# Shaping a nanobody against a BRCT domain-containing protein

Target, a BRCT domain-containing protein from a Candidatus Nealsonbacteria bacterium: MIRNLKKLGLRFKSERQIPKRTFLKGKTFVFTGELAFITRQEAETKVRKLGGHPSSSVSKRTDFVIAGKNPGSKYKKAQKLGVKIISEQEFLNMISKESTGLMPISK

Starting nanobody: QVQLVESGGGLVQPGGSLRLSCAASRSITSDDLMGWYRQAPGKERESVASHLLNDYTLYADSVKGRFTISRDNAKNTVYLQMNSLKPEDTAVYYCTTGRLYGNDVSWGQGTQVTVSS

The site joins a target loop, Leu35 to Ile38, to a helical face bearing Gln89, Leu92, Asn93 and Ser96. The starting nanobody met the loop with framework and CDR residues, and the helix with all three CDRs. Numbering is sequential along each chain rather than by an antibody scheme.

All structures here are models, and the binding effects estimated from them have not been tested experimentally. Substitutions were always made in the binder, on the best design so far, called the parent.

## L53P

Leu53 in CDR2 rested against target Asn93. Proline here was predicted to stabilize the complex, and the mutant became the parent. Pro53 made no lasting contact, while binder Ser47 gained a hydrogen bond to the target's Ile38 backbone and binder Gly102 lost one to target Gln89. Proline restricts the backbone, so the benefit may have come from loop shape.

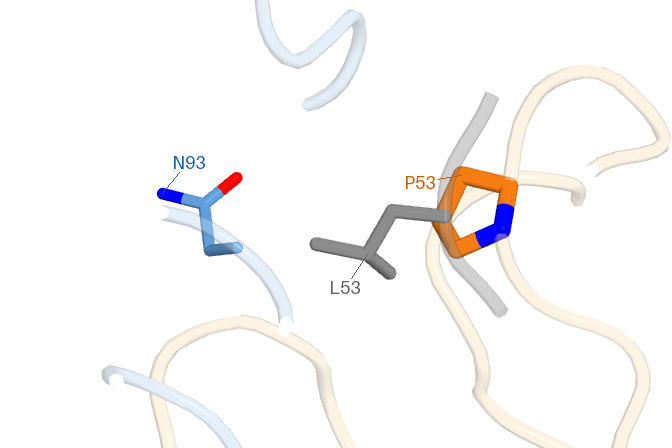
L53P near target Asn93, with the old side chain gray, the new one orange and target residues blue. Only one of the repeated predictions is pictured each time, with dashes for its possible hydrogen bonds; some don't hold up in repeat predictions, and the text doesn't count them.

## L33E, Y56H, L58W and G102K

Leu33 lay against target Phe37 and Gln89, and Leu58 against Ile38. Tyr56 hydrogen-bonded to target Lys46 and Ser99, while Gly102 grazed Ser87 and Gln89. The mutant came out far behind in the prediction and was dropped. No reliable binding mode emerged. A carboxylate beside the target's phenyl ring could be costly, but any of the substitutions might be responsible.

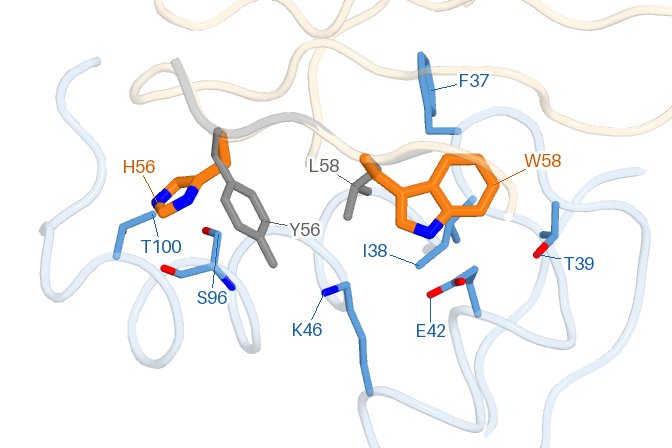
Y56H and L58W laid onto the parent's pose, near target Ile38, Glu42, Lys46 and Ser96.

## L100I and N103Y

In CDR3, Leu100 contacted target Asn93, and Asn103 only brushed Ser87 and Gln89. Computed binding went up, and both substitutions were kept. Ile100 retained the contact with target Asn93 and added a main-chain hydrogen bond with Glu90, while Tyr103 settled against target Ile86 and Ser87. Either the β-branched isoleucine or the broad aromatic ring could have helped seat the loop.

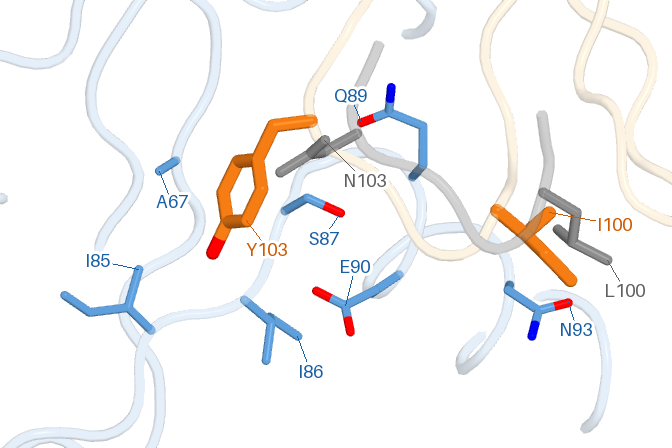
L100I and N103Y with target Ile86, Ser87, Glu90 and Asn93.

## T57I, T96I, G102S and Y103P

Thr57 had no persistent contact, and Thr96 skimmed target Ala36 and Phe37. The Gly102 backbone hydrogen-bonded to target Ser87 and Gln89, and Tyr103 leaned on Ile86 and Ser87. The modelled interface improved, making this mutant the parent.

Ile96 now packed against target Ala36 and Phe37, a sensible nonpolar match, though its contribution was not isolated. Ile57 stayed off the target, Ser102 kept only the bond to target Gln89, and Pro103 made little contact, so the tyrosine's packing was apparently dispensable in this setting.

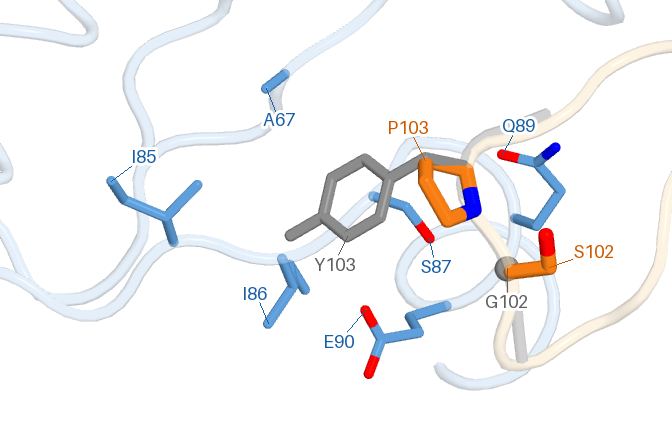
G102S and Y103P with target Ile86, Ser87 and Gln89.

## M34F, I96T, I100L and P103I

Met34 lay at the edge of target Phe37, and Pro103 at the edge of Ser87 and Gln89. Ile96 covered target Ala36 and Phe37, while Ile100 engaged Glu90 and Asn93. This combination was predicted to destabilize the complex greatly and was discarded.

Phe34 added little, Thr96 loosened from the target loop, and Leu100 lacked the bond to target Glu90. Ile103 reached target Ala67 and Gly68, but losses around the central nonpolar patch probably mattered more.

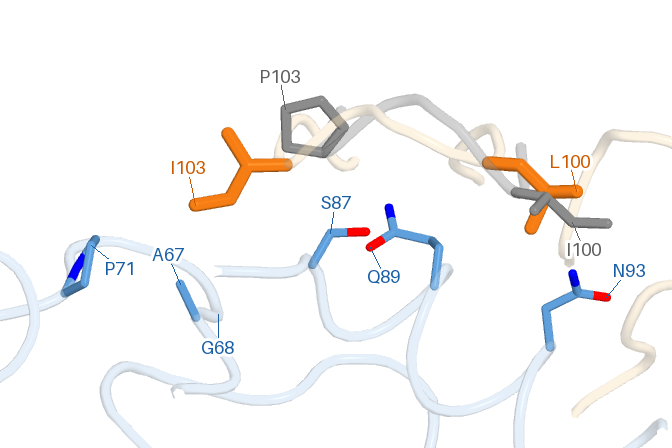
I100L and P103I with target Ala67, Gly68, Gln89 and Asn93.

## Y56K and I96W

Tyr56 spread over target Ile95, Ser96 and Ser99, and binder Ile96 sat against target Ala36 and Phe37. Computed binding fell sharply, so the parent stayed. Lys56 reached only target Ser96, and Trp96 only Phe37. Binder Val105 also lost target Ala36. Lysine lacks tyrosine's flat surface, and tryptophan may have been too bulky to fit beside the loop.

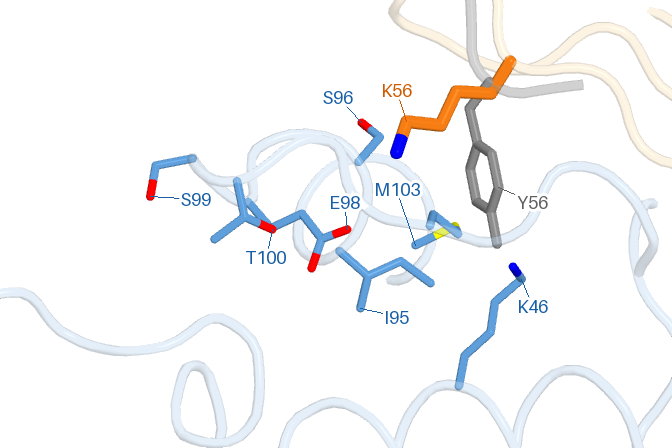
Y56K with target Lys46, Ile95, Ser96 and Ser99.

## L33Y, M34I, Y59K and I100V

Leu33 nestled among target Phe37, Gln89 and Leu92, and Ile100 met Glu90 and Asn93. Met34 and Tyr59 made glancing contact with target Phe37 and Glu42, respectively. The modelled interface deteriorated severely, and nothing was kept. The mutant could not be placed on the target with confidence. Crowding by Tyr33 is one possible cause among several.

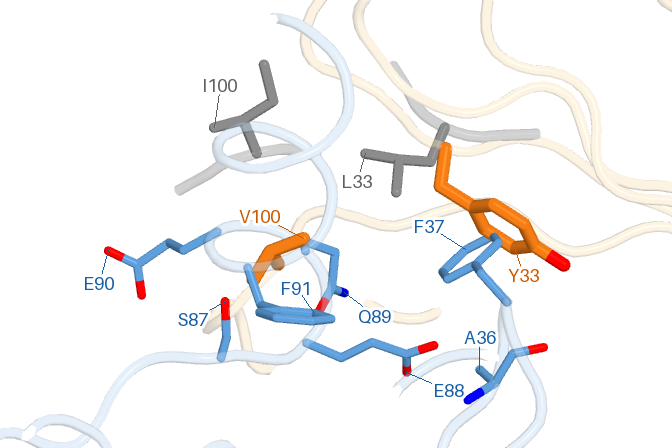
L33Y and I100V laid onto the parent's pose, near target Phe37, Gln89 and Glu90.

## S50A

Ser50 in CDR2 touched target Phe37 and hydrogen-bonded to its backbone. Removing just the hydroxyl put the mutant far behind in the prediction, and serine was retained. Ala50 still touched target Phe37 but could not form the bond, and binder Leu52 lost its contact with that residue. A new bond from binder Tyr56 to target Ser99 did not compensate. The hydroxyl probably anchors the binder by satisfying a backbone polar group in otherwise nonpolar surroundings.

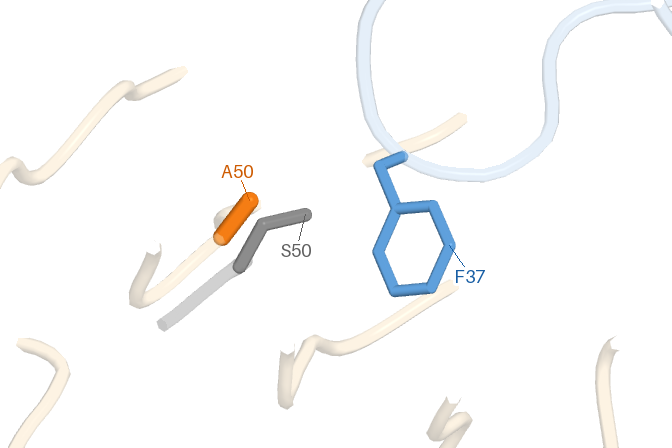
S50A beside target Phe37.

## P53T and Y59N

Pro53 by now lay against target Asn93, while Tyr59 just reached Glu42. Computed binding went down, and the pair was rejected. Thr53 hydrogen-bonded to target Asn93 and Ser96, and Asn59 had no stable contact. Exposed hydrogen bonds compete with water and may not have repaid the loss of proline's rigidity, although Y59N could also have contributed.

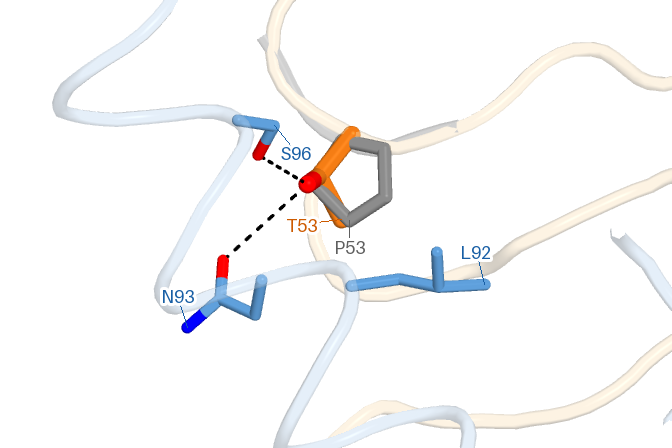
P53T with target Leu92, Asn93 and Ser96.

## L33I and I96R

Leu33 contacted target Phe37, Gln89 and Leu92, and Ile96 contacted Ala36 and Phe37. The prediction was a large destabilization of the complex, leaving the parent in place. Both new residues kept these partners, but binder Leu52, Pro53 and Asn54 lost contacts with target Phe37, Asn93 and Ser96, respectively. Arginine's charge against a nonpolar patch is the likelier problem, though it was not tested alone.

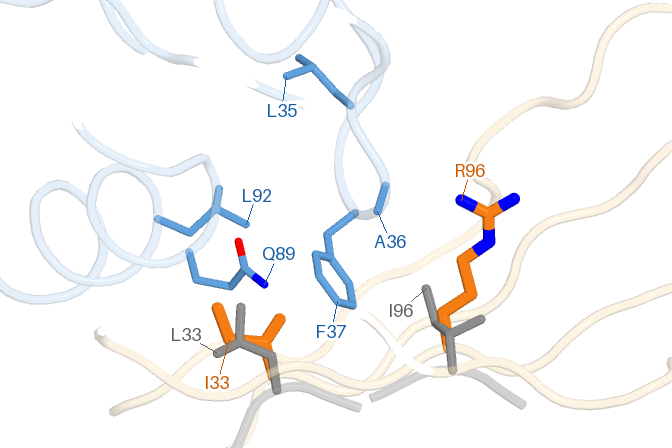
L33I and I96R with target Ala36, Phe37, Gln89 and Leu92.

## S50M and Y56S

Ser50 bonded to the backbone of target Phe37, and Tyr56 covered Ile95, Ser96 and Ser99. Predicted binding dropped steeply, and the mutant was set aside. Modelling found no convincing arrangement for it. Methionine lacks the hydroxyl, as alanine did, and adds bulk, while serine at 56 offers little packing surface. Either could have undermined CDR2.

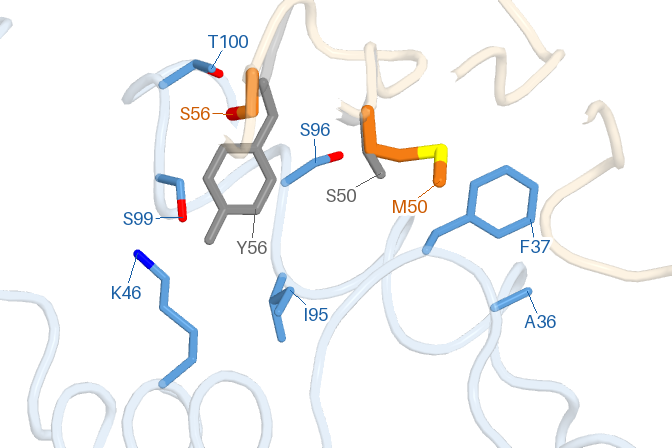
S50M and Y56S laid onto the parent's pose, near target Phe37, Ile95, Ser96 and Ser99.

## I100L and S102G

Ile100 touched target Asn93 and shared a main-chain hydrogen bond with Glu90, while the Ser102 backbone bonded to Gln89. With both starting residues restored, the mutant came out far behind in the prediction and was not kept. Leu100 again lacked the bond to target Glu90, although Gly102 kept the one to Gln89. Isoleucine and serine both restrict the backbone more than their replacements, so CDR3 may have become less well organized.

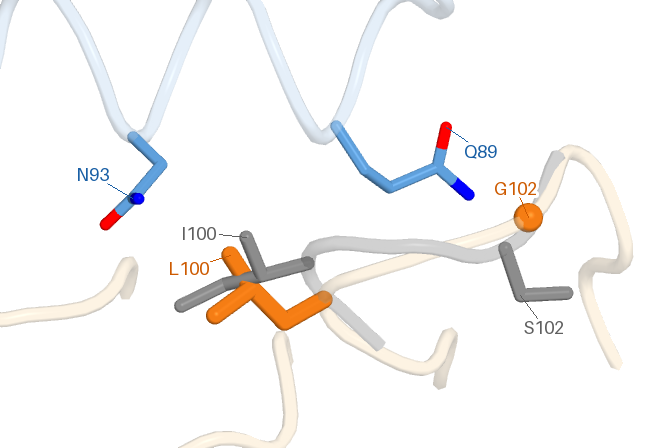
I100L and S102G with target Gln89 and Asn93.

## L33P and R99T

Leu33 in CDR1 sat among target Phe37, Gln89 and Leu92, and Arg99 in CDR3 scarcely reached Gln89. The modelled interface improved, and this mutant took over as parent.

Pro33 kept leucine's partners, and Thr99 remained peripheral. Binder Pro53 shifted from target Asn93 to Leu92, binder Asn54 now bonded to the backbone of target Ser96, and binder Ile100 gained target Gln89. A compact, rigid residue at 33 may have let the loops settle better, but removing the arginine could also have helped.

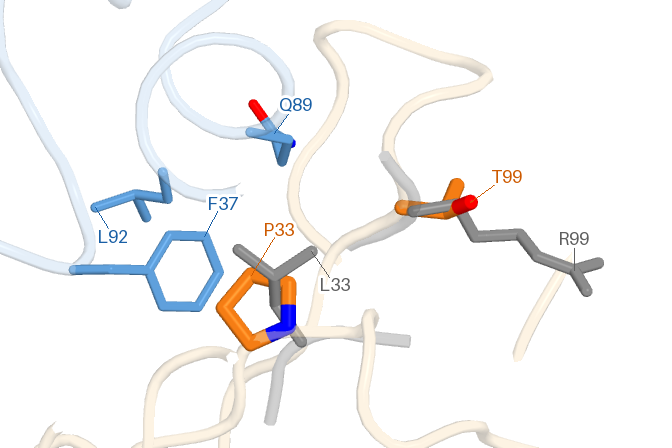
L33P and R99T with target Phe37, Gln89 and Leu92.

## S50D and T97K

Ser50 still held its hydrogen bond to the backbone of target Phe37, a residue that binder Thr97 only grazed. The substitutions were predicted to destabilize the complex severely and were dropped. No trustworthy model of the complex resulted. Aspartate would bring a charge into a snug site suited to a neutral hydroxyl, and Lys97 may have added to the difficulty.

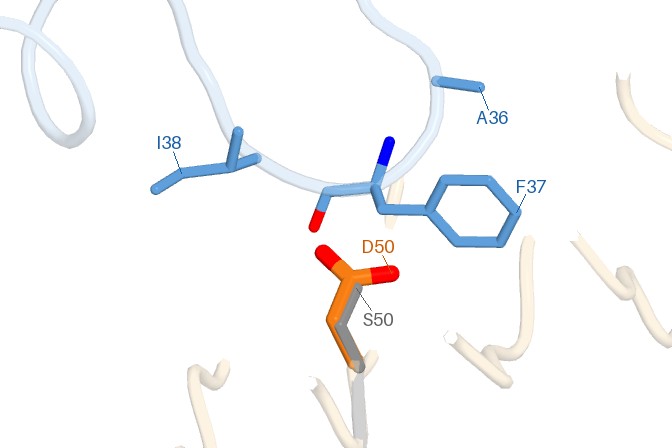
S50D laid onto the parent's pose, near target Ala36, Phe37 and Ile38.

## Y56P and G98S

In this parent, Tyr56 hydrogen-bonded to target Glu42 and lay along Lys46. Gly98 had slight contact with target Phe37 and Gln89. Computed binding declined markedly, and the parent was retained. Pro56 lost its hold on the target. Ser98 pressed against target Phe37 and Gln89, while binder Ile100 lost Gln89, Glu90 and Asn93, suggesting that even a small side chain at 98 may displace CDR3.

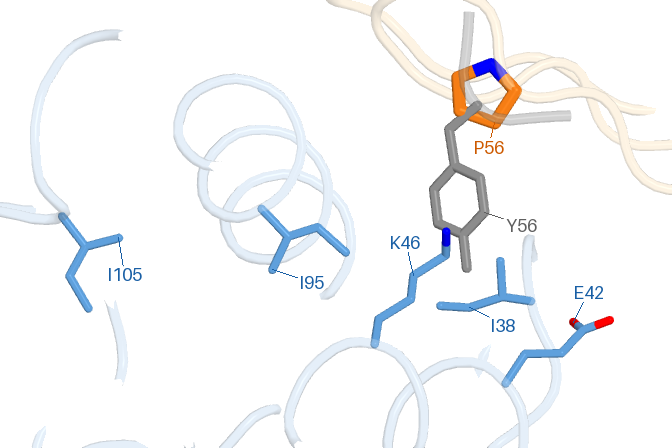
Y56P with target Ile38, Glu42 and Lys46.

## L58Y and G98Y

Leu58 rested on target Ile38 and Glu42, and Gly98 lay just within reach of Phe37 and Gln89. This mutant fell far behind in the prediction and was discarded. Its position on the target was uncertain. Both substitutions added aromatic bulk where there may be little room, consistent with the mutants carrying Trp58 or Ser98.

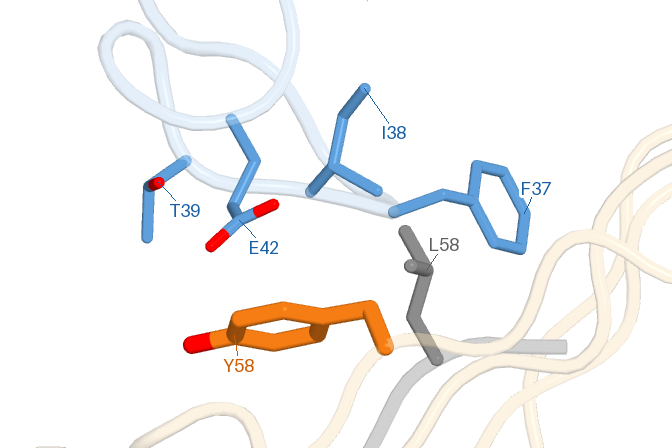
L58Y laid onto the parent's pose, near target Phe37, Ile38 and Glu42.

## I100T and D104Y

Ile100 lay across target Gln89, Glu90 and Asn93, and the Asp104 backbone bonded to Gln89. The modelled interface deteriorated, so neither substitution was adopted. Tyr104 preserved the backbone bond, but Thr100 touched only target Asn93. Threonine is β-branched like isoleucine but smaller and polar, so reduced packing is a plausible cause.

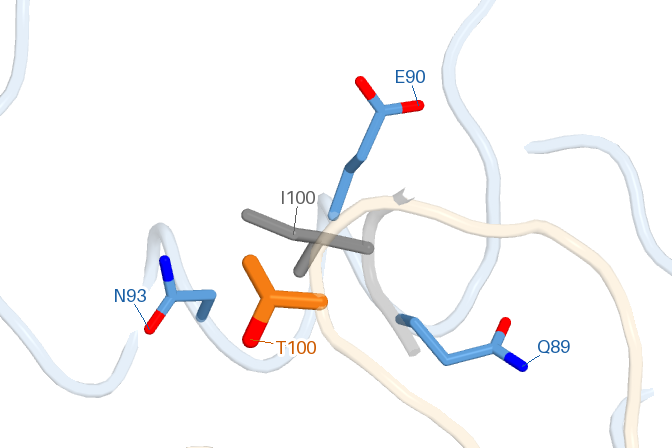
I100T with target Gln89, Glu90 and Asn93.

## The resulting design and its interface

The best design overall was the mutant that introduced L33P and R99T. Relative to the start it carried L33P, L53P, T57I, T96I, R99T, L100I, G102S and N103P. Its computed binding was far better, and its interface was modelled with confidence.

Final nanobody: QVQLVESGGGLVQPGGSLRLSCAASRSITSDDPMGWYRQAPGKERESVASHLPNDYILYADSVKGRFTISRDNAKNTVYLQMNSLKPEDTAVYYCITGTIYSPDVSWGQGTQVTVSS

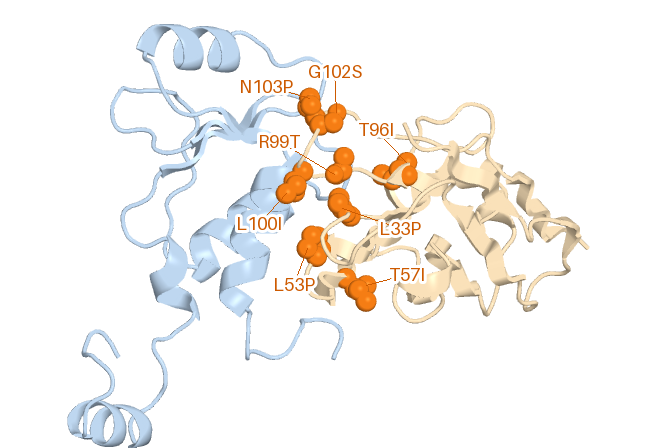
The whole final complex, with the target pale blue, the binder pale orange and side chains that differ from the start as orange spheres.

The predictions favor compact nonpolar side chains around target Ala36, Phe37, Ile38 and Leu92, supplied by binder Pro33, Leu52, Pro53, Leu58, Ile96 and Val105. The target loop also offers its backbone, bonding to binder Tyr37 at Ala36 and to binder Ser50 at Phe37. The small, neutral hydroxyl at 50 was the clearest single requirement.

Along the target helix, the models favor isoleucine at binder position 100, across Gln89, Glu90 and Asn93. They also show backbone hydrogen bonds from binder 102 and 104 to target Gln89, and a bond from binder Asn54 to the target's Ser96 backbone. Tyrosine at binder 56 offers both a ring and a hydroxyl to target Lys46 and Glu42.

The predictions argue against charge or aromatic bulk at binder 33 and 96, large rings at 58, a side chain at 98, and replacing Ser50, Tyr56 or Ile100. Apart from Ser50, these cautions rest on combined substitutions and are correspondingly less certain.